The target is UPF0102 protein CO173_00725, from the Parcubacteria group. Its binding site combines an exposed strand and a neighbouring loop with a helix bearing both hydrophobic and charged side chains.

Target sequence: MDLRRIFGNKAEDLTAKYLQNKGLKIIAKQYRSRFGEIDLIALDGSEVVFVEVKARKTSDFGFPEESVTASKIEKIIAVGDKFLKEKNWLLKPWRIDVVAITFGKTELEFNHIEGVGE

The starting design is a 74-residue minibinder that pairs its first strand with the target's strand and lays its second helix against the target's helix.

Starting sequence: QRKKDNFKFVFHGPTYKEQVKSIKKKIKKVKENDDDDDDDDEKKKKKKIKSLLSQLLFTIEVYKFFEFIRELEQ

Predicted complex (target, then binder):
Amino acid sequence: MDLRRIFGNKAEDLTAKYLQNKGLKIIAKQYRSRFGEIDLIALDGSEVVFVEVKARKTSDFGFPEESVTASKIEKIIAVGDKFLKEKNWLLKPWRIDVVAITFGKTELEFNHIEGVGE
Amino acid sequence: QRKKDNFKFVFHGPTYKEQVKSIKKKIKKVKENDDDDDDDDEKKKKKKIKSLLSQLLFTIEVYKFFEFIRELEQ
Repeated sequence: MDLRRIFGNKAEDLTAKYLQNKGLKIIAKQYRSRFGEIDLIALDGSEVVFVEVKARKTSDFGFPEESVTASKIEKIIAVGDKFLKEKNWLLKPWRIDVVAITFGKTELEFNHIEGVGE
Repeated sequence: QRKKDNFKFVFHGPTYKEQVKSIKKKIKKVKENDDDDDDDDEKKKKKKIKSLLSQLLFTIEVYKFFEFIRELEQ
């Protein structure tokens, strides 16, 4: 059993529900290209949202990093551009969001950062 | 960066089952409180039910995530 992959999938599923509860529509999960992968793709009205999901326990040393490296942003843009071309959506506005999940025994916290790198 | 939101779930007291039951009761009350044929009121009612359904689904998924974490720690 690949527990890391299963955990990642569960964290992404939870994030999808969190975003749906905020009014976003999930339109793709784990979208891949030769340039990398985007965890979730959603619509916020007419705007396309590329979502990076991070999840960590509160008992781990340090806190989950909410920021996304410039290198990761470049990969998300490259993969996102391919997604937009496939959908014929090159004129749609888009953004990159990060959702950081911190969890403990009785607590779960979402930090949602909209428009990273803008 | 446009904005940053923080949202925290804390599970104390009532079980997830009671939280789910409470949301279902709220949905039932909204459906039963239909004494006007106004289209604007019906739109508001549908929006409220959709919001409560989204809250219900999210609550269930949070619980499933905690149960999964508990299974990993056994």

Every structure and every effect on binding described here comes from computation, not from measurement. Each mutant is built from the parent, meaning the best design so far, and compared with it. Replacements are always in the binder.

Q: Is leucine in place of Lys4, with tyrosine in place of Phe68, expected to enhance or reduce affinity?

A: It is expected to reduce it, so the starting design remains the parent. Lys4 forms a salt bridge with target Glu66, and Phe68 rests against target Ile6, Phe7 and Lys10. Losing the charge or adding a hydroxyl could each be costly, but the mutant has no reliable modelled placement.

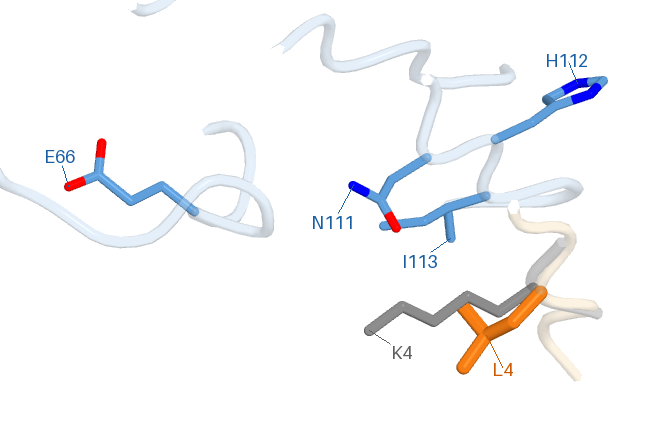
Leucine in place of Lys4 near target Glu66 and Ile113, with the old side chain gray, the new one orange and target residues blue. Throughout, dashed lines are the polar contacts of just the one model drawn; some don't hold up in repeat predictions, and the text doesn't count them.

Q: How does a mutant with serine in place of Glu61 and valine in place of Ile69 stack up against the parent?

A: It is ahead in predicted binding and becomes the parent. Ser61 touches target Lys17, as the glutamate does, while Val69 keeps target Phe103 but loses target Phe7. Both side chains are smaller, and their contacts do not explain the gain.

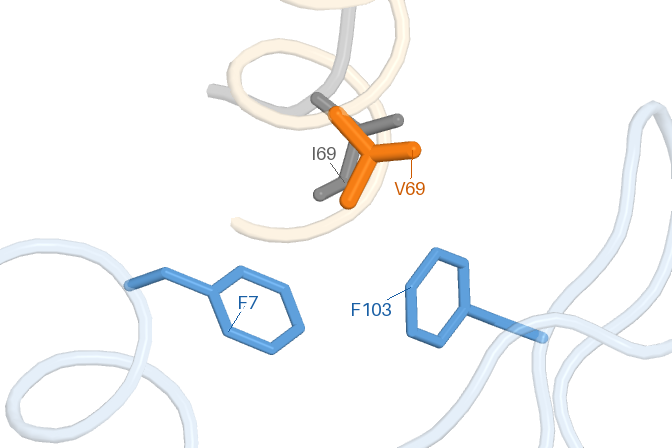
Valine in place of Ile69, with target Phe7 and Phe103.

Q: What's the verdict on leucine in place of Phe9?

A: Unfavourable, with weaker predicted binding, so the parent stays. Phe9 makes a backbone hydrogen bond to target Leu108. Leucine could in principle do the same, yet the mutant cannot be placed confidently, suggesting that the ring helps hold the strand in position.

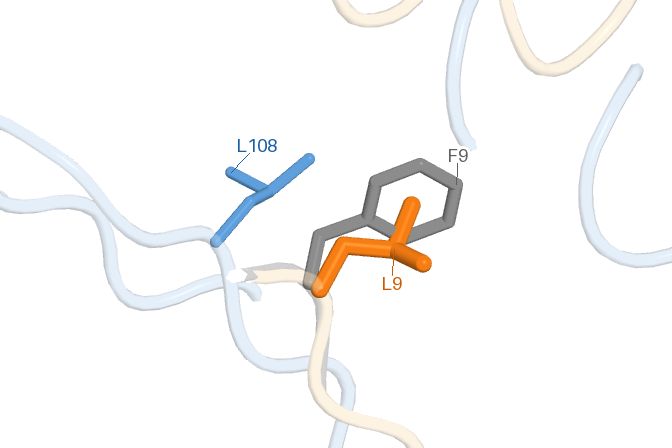
Leucine in place of Phe9, beside target Leu108.

Q: In what direction, if any, would asparagine in place of Gln1 and tyrosine in place of Phe11 move binding?

A: Predicted binding stays about level, and neither is kept. Gln1 touches target Ile113 and bonds to the backbone of target Glu118, whereas Asn1 only grazes Glu118. Tyr11 retains the backbone bond to target Thr106 and adds packing there, so gains and losses may cancel.

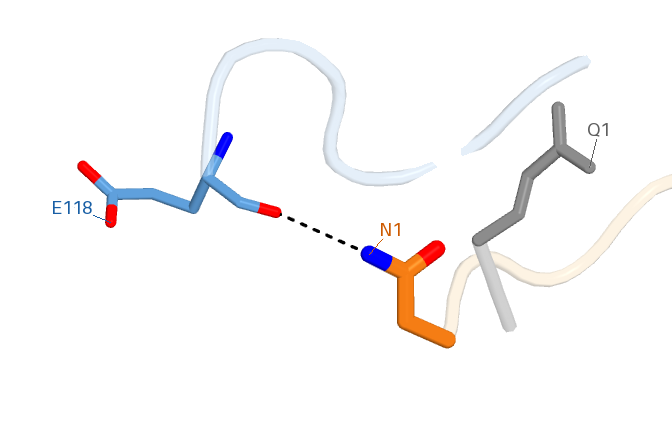
Asparagine in place of Gln1 near target Glu118, with the old binder laid onto the new pose.

Q: Should phenylalanine in place of Lys3, with glycine in place of Ser61, enhance or reduce affinity?

A: A large reduction is expected, and both are dropped. In the parent, Lys3 pairs with target Glu114 and Ser61 touches target Lys17; the mutant finds no convincing fit. Removing a positive charge beside a glutamate may hurt, as may putting flexible glycine in a helix.

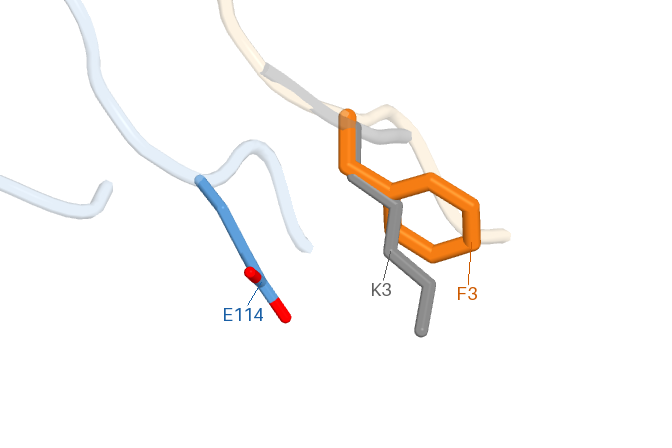
Phenylalanine in place of Lys3, beside target Glu114.

Q: How does asparagine in place of Phe9, with tyrosine in place of Phe11, compare with the parent?

A: It falls far behind in predicted binding and is discarded. The parent's Phe9 and Phe11 make backbone bonds to target Leu108 and Thr106, while the mutant's placement is uncertain. Earlier results cast suspicion on losing the ring at position 9, though this pair cannot settle that.

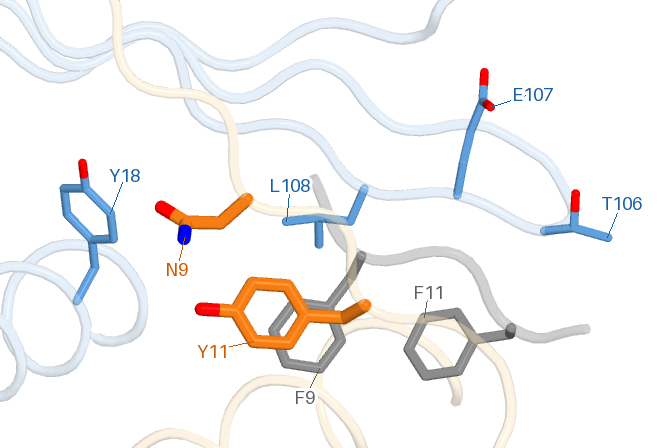
Asparagine in place of Phe9 and tyrosine in place of Phe11, laid onto the parent's pose near target Tyr18, Thr106 and Leu108.

Q: What's the verdict on tyrosine in place of Phe66?

A: Unfavourable: modelled binding weakens, and Phe66 stays. Phenylalanine lies against target Thr106, Glu107 and Leu108. Tyrosine shifts to target Phe103, Gly104 and Lys105, hydrogen-bonding to the Gly104 backbone. Elsewhere, bonds to target Asn21 and Glu118 disappear, so accommodating the hydroxyl may disturb the wider fit.

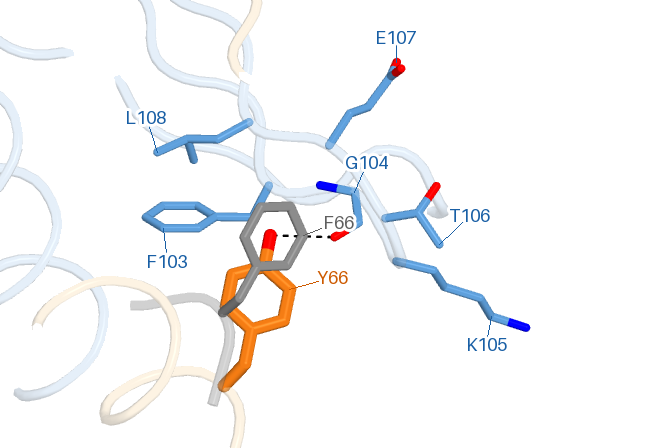
Tyrosine in place of Phe66, along target Phe103 to Leu108.

Q: Which way, if any, would glycine in place of Gln1 and threonine in place of Phe65 move binding?

A: Downward in the prediction, so neither is kept. Gln1 meets target Ile113 and Glu118, and Phe65 nestles among target Phe7, Lys10, Ala11, Leu14, Phe103 and Leu108. Small, polar threonine probably suits that largely oily patch poorly, but glycine may also matter, and the modelled complex is unreliable.

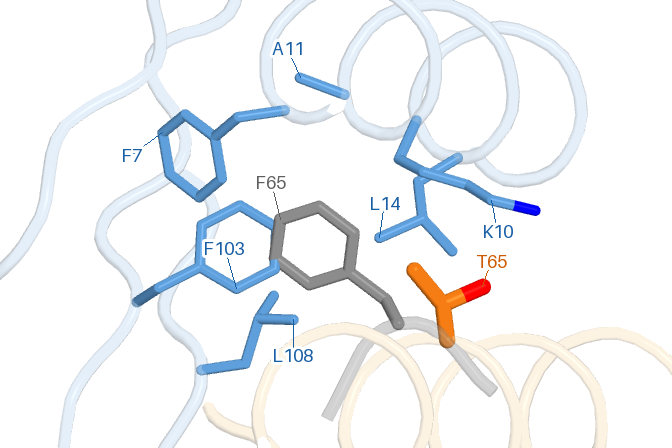
Threonine in place of Phe65, among target Phe7, Leu14, Phe103 and Leu108.

Q: Is serine in place of Asp5, with methionine in place of Phe58, expected to raise or lower affinity?

A: It is expected to lower it, and the parent stands. Asp5 forms a salt bridge with target Lys22, while Phe58 sits among target Leu14, Lys17, Tyr18, Asn21 and Phe110. Either the charge or the broad ring may be missed; the mutant yields no trustworthy arrangement to inspect.

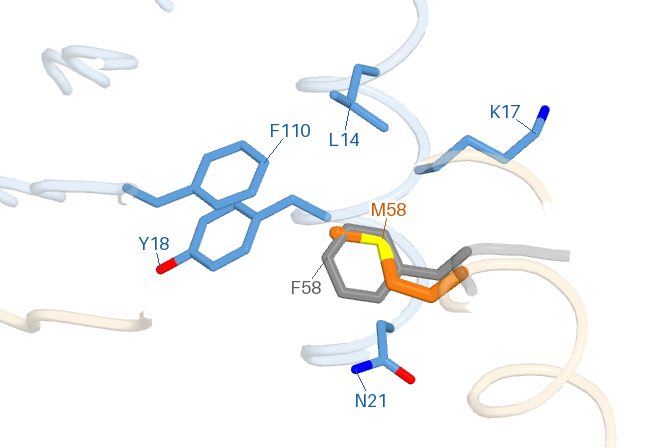
Methionine in place of Phe58, among target Leu14, Tyr18 and Phe110.

Q: How does aspartate in place of Leu57 measure up against the parent?

A: It is ahead in computed binding and is carried forward. Leucine only brushes target Lys17, whereas aspartate lies against it and forms a salt bridge. Supplying an opposite charge probably explains the gain.

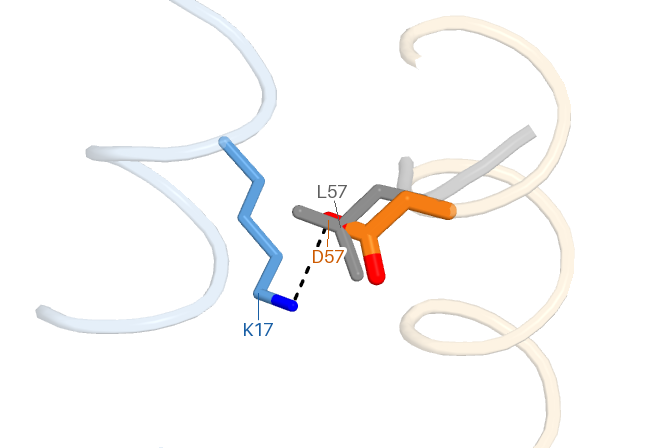
Aspartate in place of Leu57, beside target Lys17.

Q: What's the verdict on asparagine in place of the binder's Phe7, with aspartate in place of Val10?

A: Favourable: predicted binding improves, and both are kept. Asn7 gives up the ring's packing against target Phe110 but preserves the backbone bond there and adds a hydrogen bond to target Tyr18. Asp10, like valine, scarcely reaches target Thr106 and Glu107. The new bond may help, though neither replacement is tested alone.

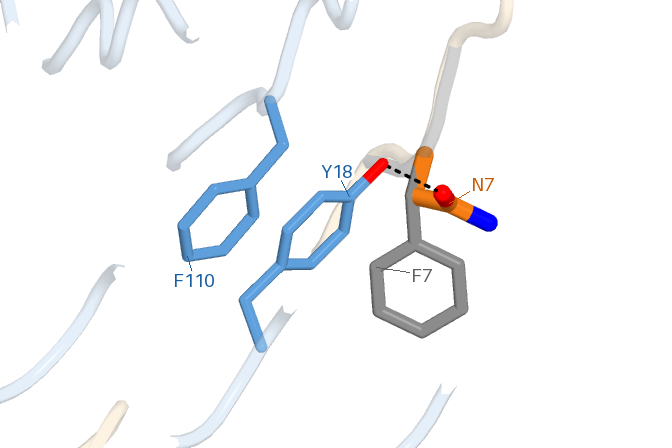
Asparagine in place of binder Phe7, with target Tyr18 and Phe110.

Q: In what direction, if any, would lysine in place of Arg2 and asparagine in place of Asp5 shift binding?

A: Computed binding hardly moves, so the parent is unchanged. Arg2 skims target Glu114 and Gly115, while Lys2 settles against target Ile113 and Val116. Asn5 trades the salt bridge with target Lys22 for a hydrogen bond to Glu114, and binder Asn7 loses its bond to target Tyr18. These exchanges appear to balance.

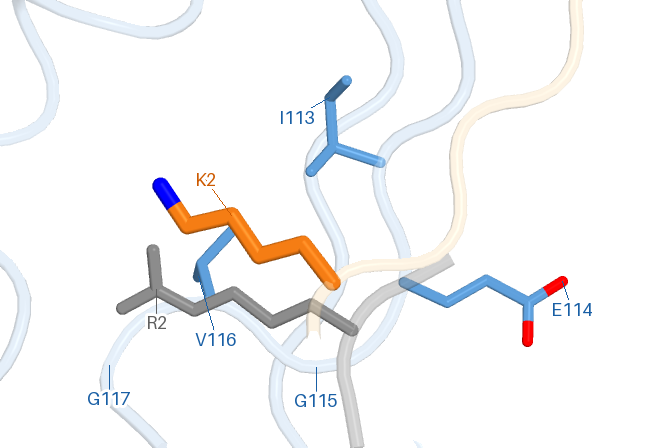
Lysine in place of Arg2, along target Ile113 to Gly117.

Q: Is valine in place of Phe66 expected to enhance or reduce affinity?

A: It is expected to do neither, and Phe66 remains. Valine touches target Phe103 instead of Lys105, Thr106 and Glu107. Meanwhile binder Phe11 gains contact with target Phe103 and Lys105, perhaps making up for the missing ring.

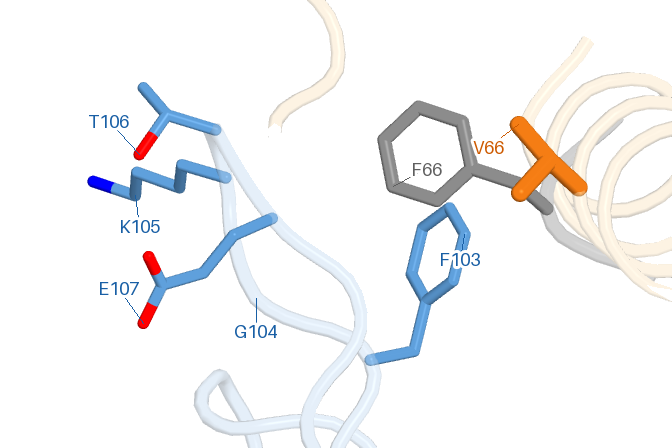
Valine in place of Phe66, along target Phe103 to Glu107.

Q: How does proline in place of Phe65, with methionine in place of Phe66, fare against the parent?

A: It is far behind in predicted binding and is set aside. The parent's rings cover the target helix around Leu14 and the target loop around Thr106, but the mutant cannot be positioned with confidence. Proline lacks the backbone hydrogen a helix needs and may distort this one, though methionine's share is unknown.

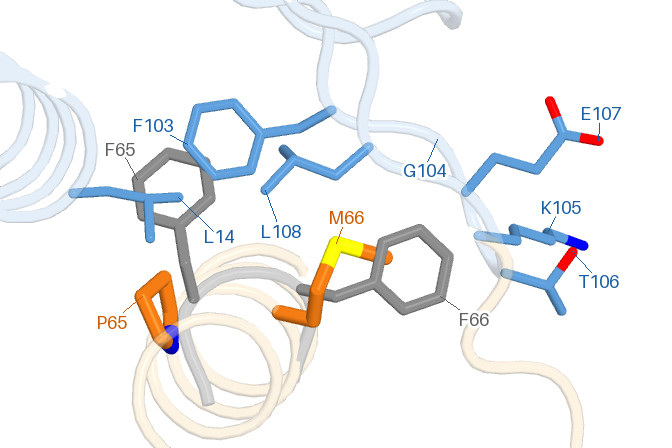
Proline in place of Phe65 and methionine in place of Phe66, near target Leu14 and Phe103 to Leu108.

Q: What's the verdict on methionine in place of Ser54 and alanine in place of Val62?

A: Favourable, with stronger modelled binding, making this the parent. Serine hardly reaches target Asn21, while Met54 lies against Gln20 and Asn21, with a backbone hydrogen bond to the latter. Position 62 switches from target Leu108 and Phe110 to Leu14. Longer reach at one spot and less bulk at the other may seat the helix better.

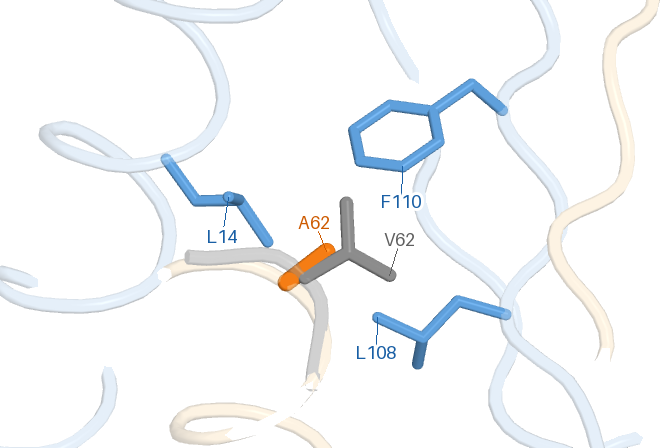
Alanine in place of Val62, with target Leu14, Leu108 and Phe110.

Q: Which way, if any, would glutamine in place of Lys3 and tyrosine in place of Phe66 push binding?

A: Downward, as computed, and both are dropped. Gln3 contacts target Asn111 and Ile113 but loses lysine's backbone pairing with target Glu114. Tyr66 adds a bond to the backbone of target Lys105 and leaves Glu107. The new bonds apparently do not repay the losses.

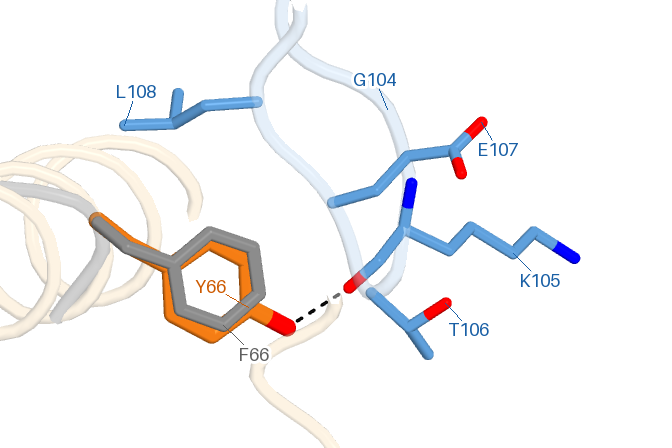
Tyrosine in place of Phe66, along target Gly104 to Leu108.

Q: Is methionine in place of Phe11, with leucine in place of Phe65, expected to raise or lower affinity?

A: It is expected to raise it, and both are carried forward. Met11 keeps the backbone bond to target Thr106 and contact with Leu108, and adds Glu107. Leu65 retains target Lys10 and Leu14, exchanging target Phe7, Ala11 and Leu108 for Phe103. These slimmer hydrophobic side chains may fit better, but their effects cannot be separated.

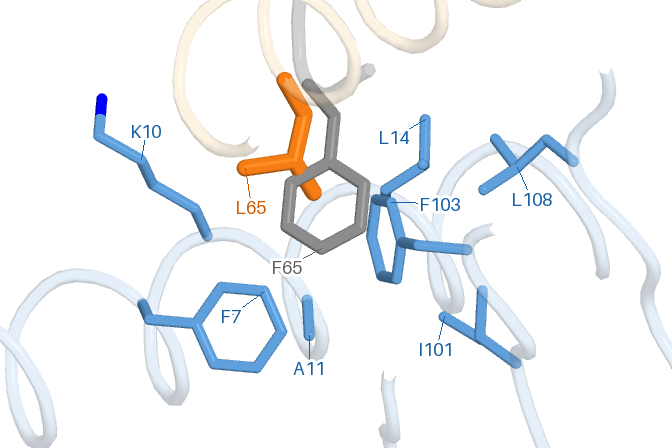
Leucine in place of Phe65, among target Lys10, Leu14 and Phe103.

Q: How does glutamine in place of Lys3, with tyrosine in place of Phe66, stack up against this parent?

A: It is behind in predicted binding and is not kept. Gln3 holds the backbone bond to target Glu114 but loses lysine's salt bridge and packing. Tyr66 swaps packing against target Lys105 and Thr106 for bonds to the backbone of Gly104 and Lys105. Contacts with target Leu3 and Lys10 are also lost, suggesting a less settled helix.

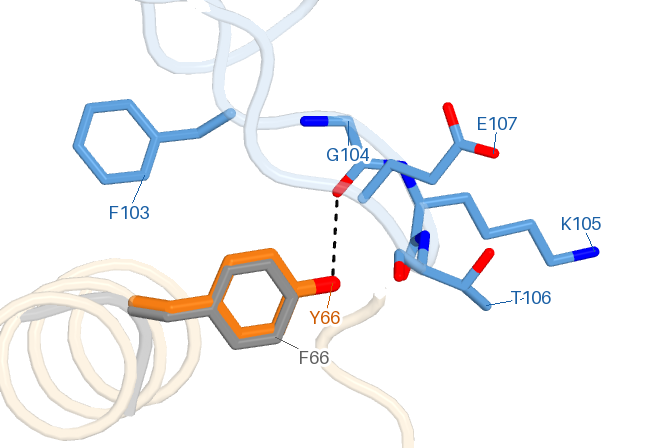
Tyrosine in place of Phe66, along target Phe103 to Glu107.

The best design overall carries Asn7, Asp10, Met11, Met54, Asp57, Ser61, Ala62, Leu65 and Val69. It is predicted to bind far better than the starting design, and its interface is modelled with confidence.

Final sequence: QRKKDNNKFDMHGPTYKEQVKSIKKKIKKVKENDDDDDDDDEKKKKKKIKSLLMQLDFTISAYKLFEFVRELEQ

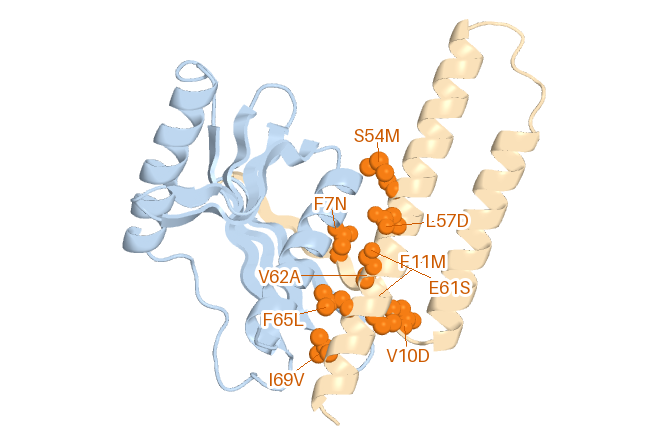
The whole final complex, with the target pale blue, the binder pale orange and side chains that differ from the start as orange spheres.

The predictions favour a binder whose strand pairs backbone to backbone with target Thr106, Leu108, Phe110, His112 and Glu114. Along it, binder Lys3 and Asp5 offer opposite charges to target Glu114 and Lys22, while polar Asn7 and aromatic Phe9 meet target Tyr18.

On the binder's helix, they favour a hydrophobic face, with large Phe58, small Ala62 and medium-sized Leu65 around target Leu14, and Val69 against target Phe103. Nearby, binder Met54 reaches target Asn21, and acidic Asp57 pairs with target Lys17. Only Asp57 shows its predicted benefit alone, since the other retained replacements arrive in pairs.

The predictions disfavour losing the ring at binder position 9 and placing tyrosine at 66, where valine is tolerated. Paired replacements also argue, less directly, against removing Lys3 or Phe58, putting threonine at 65, or introducing glycine or proline into the helix.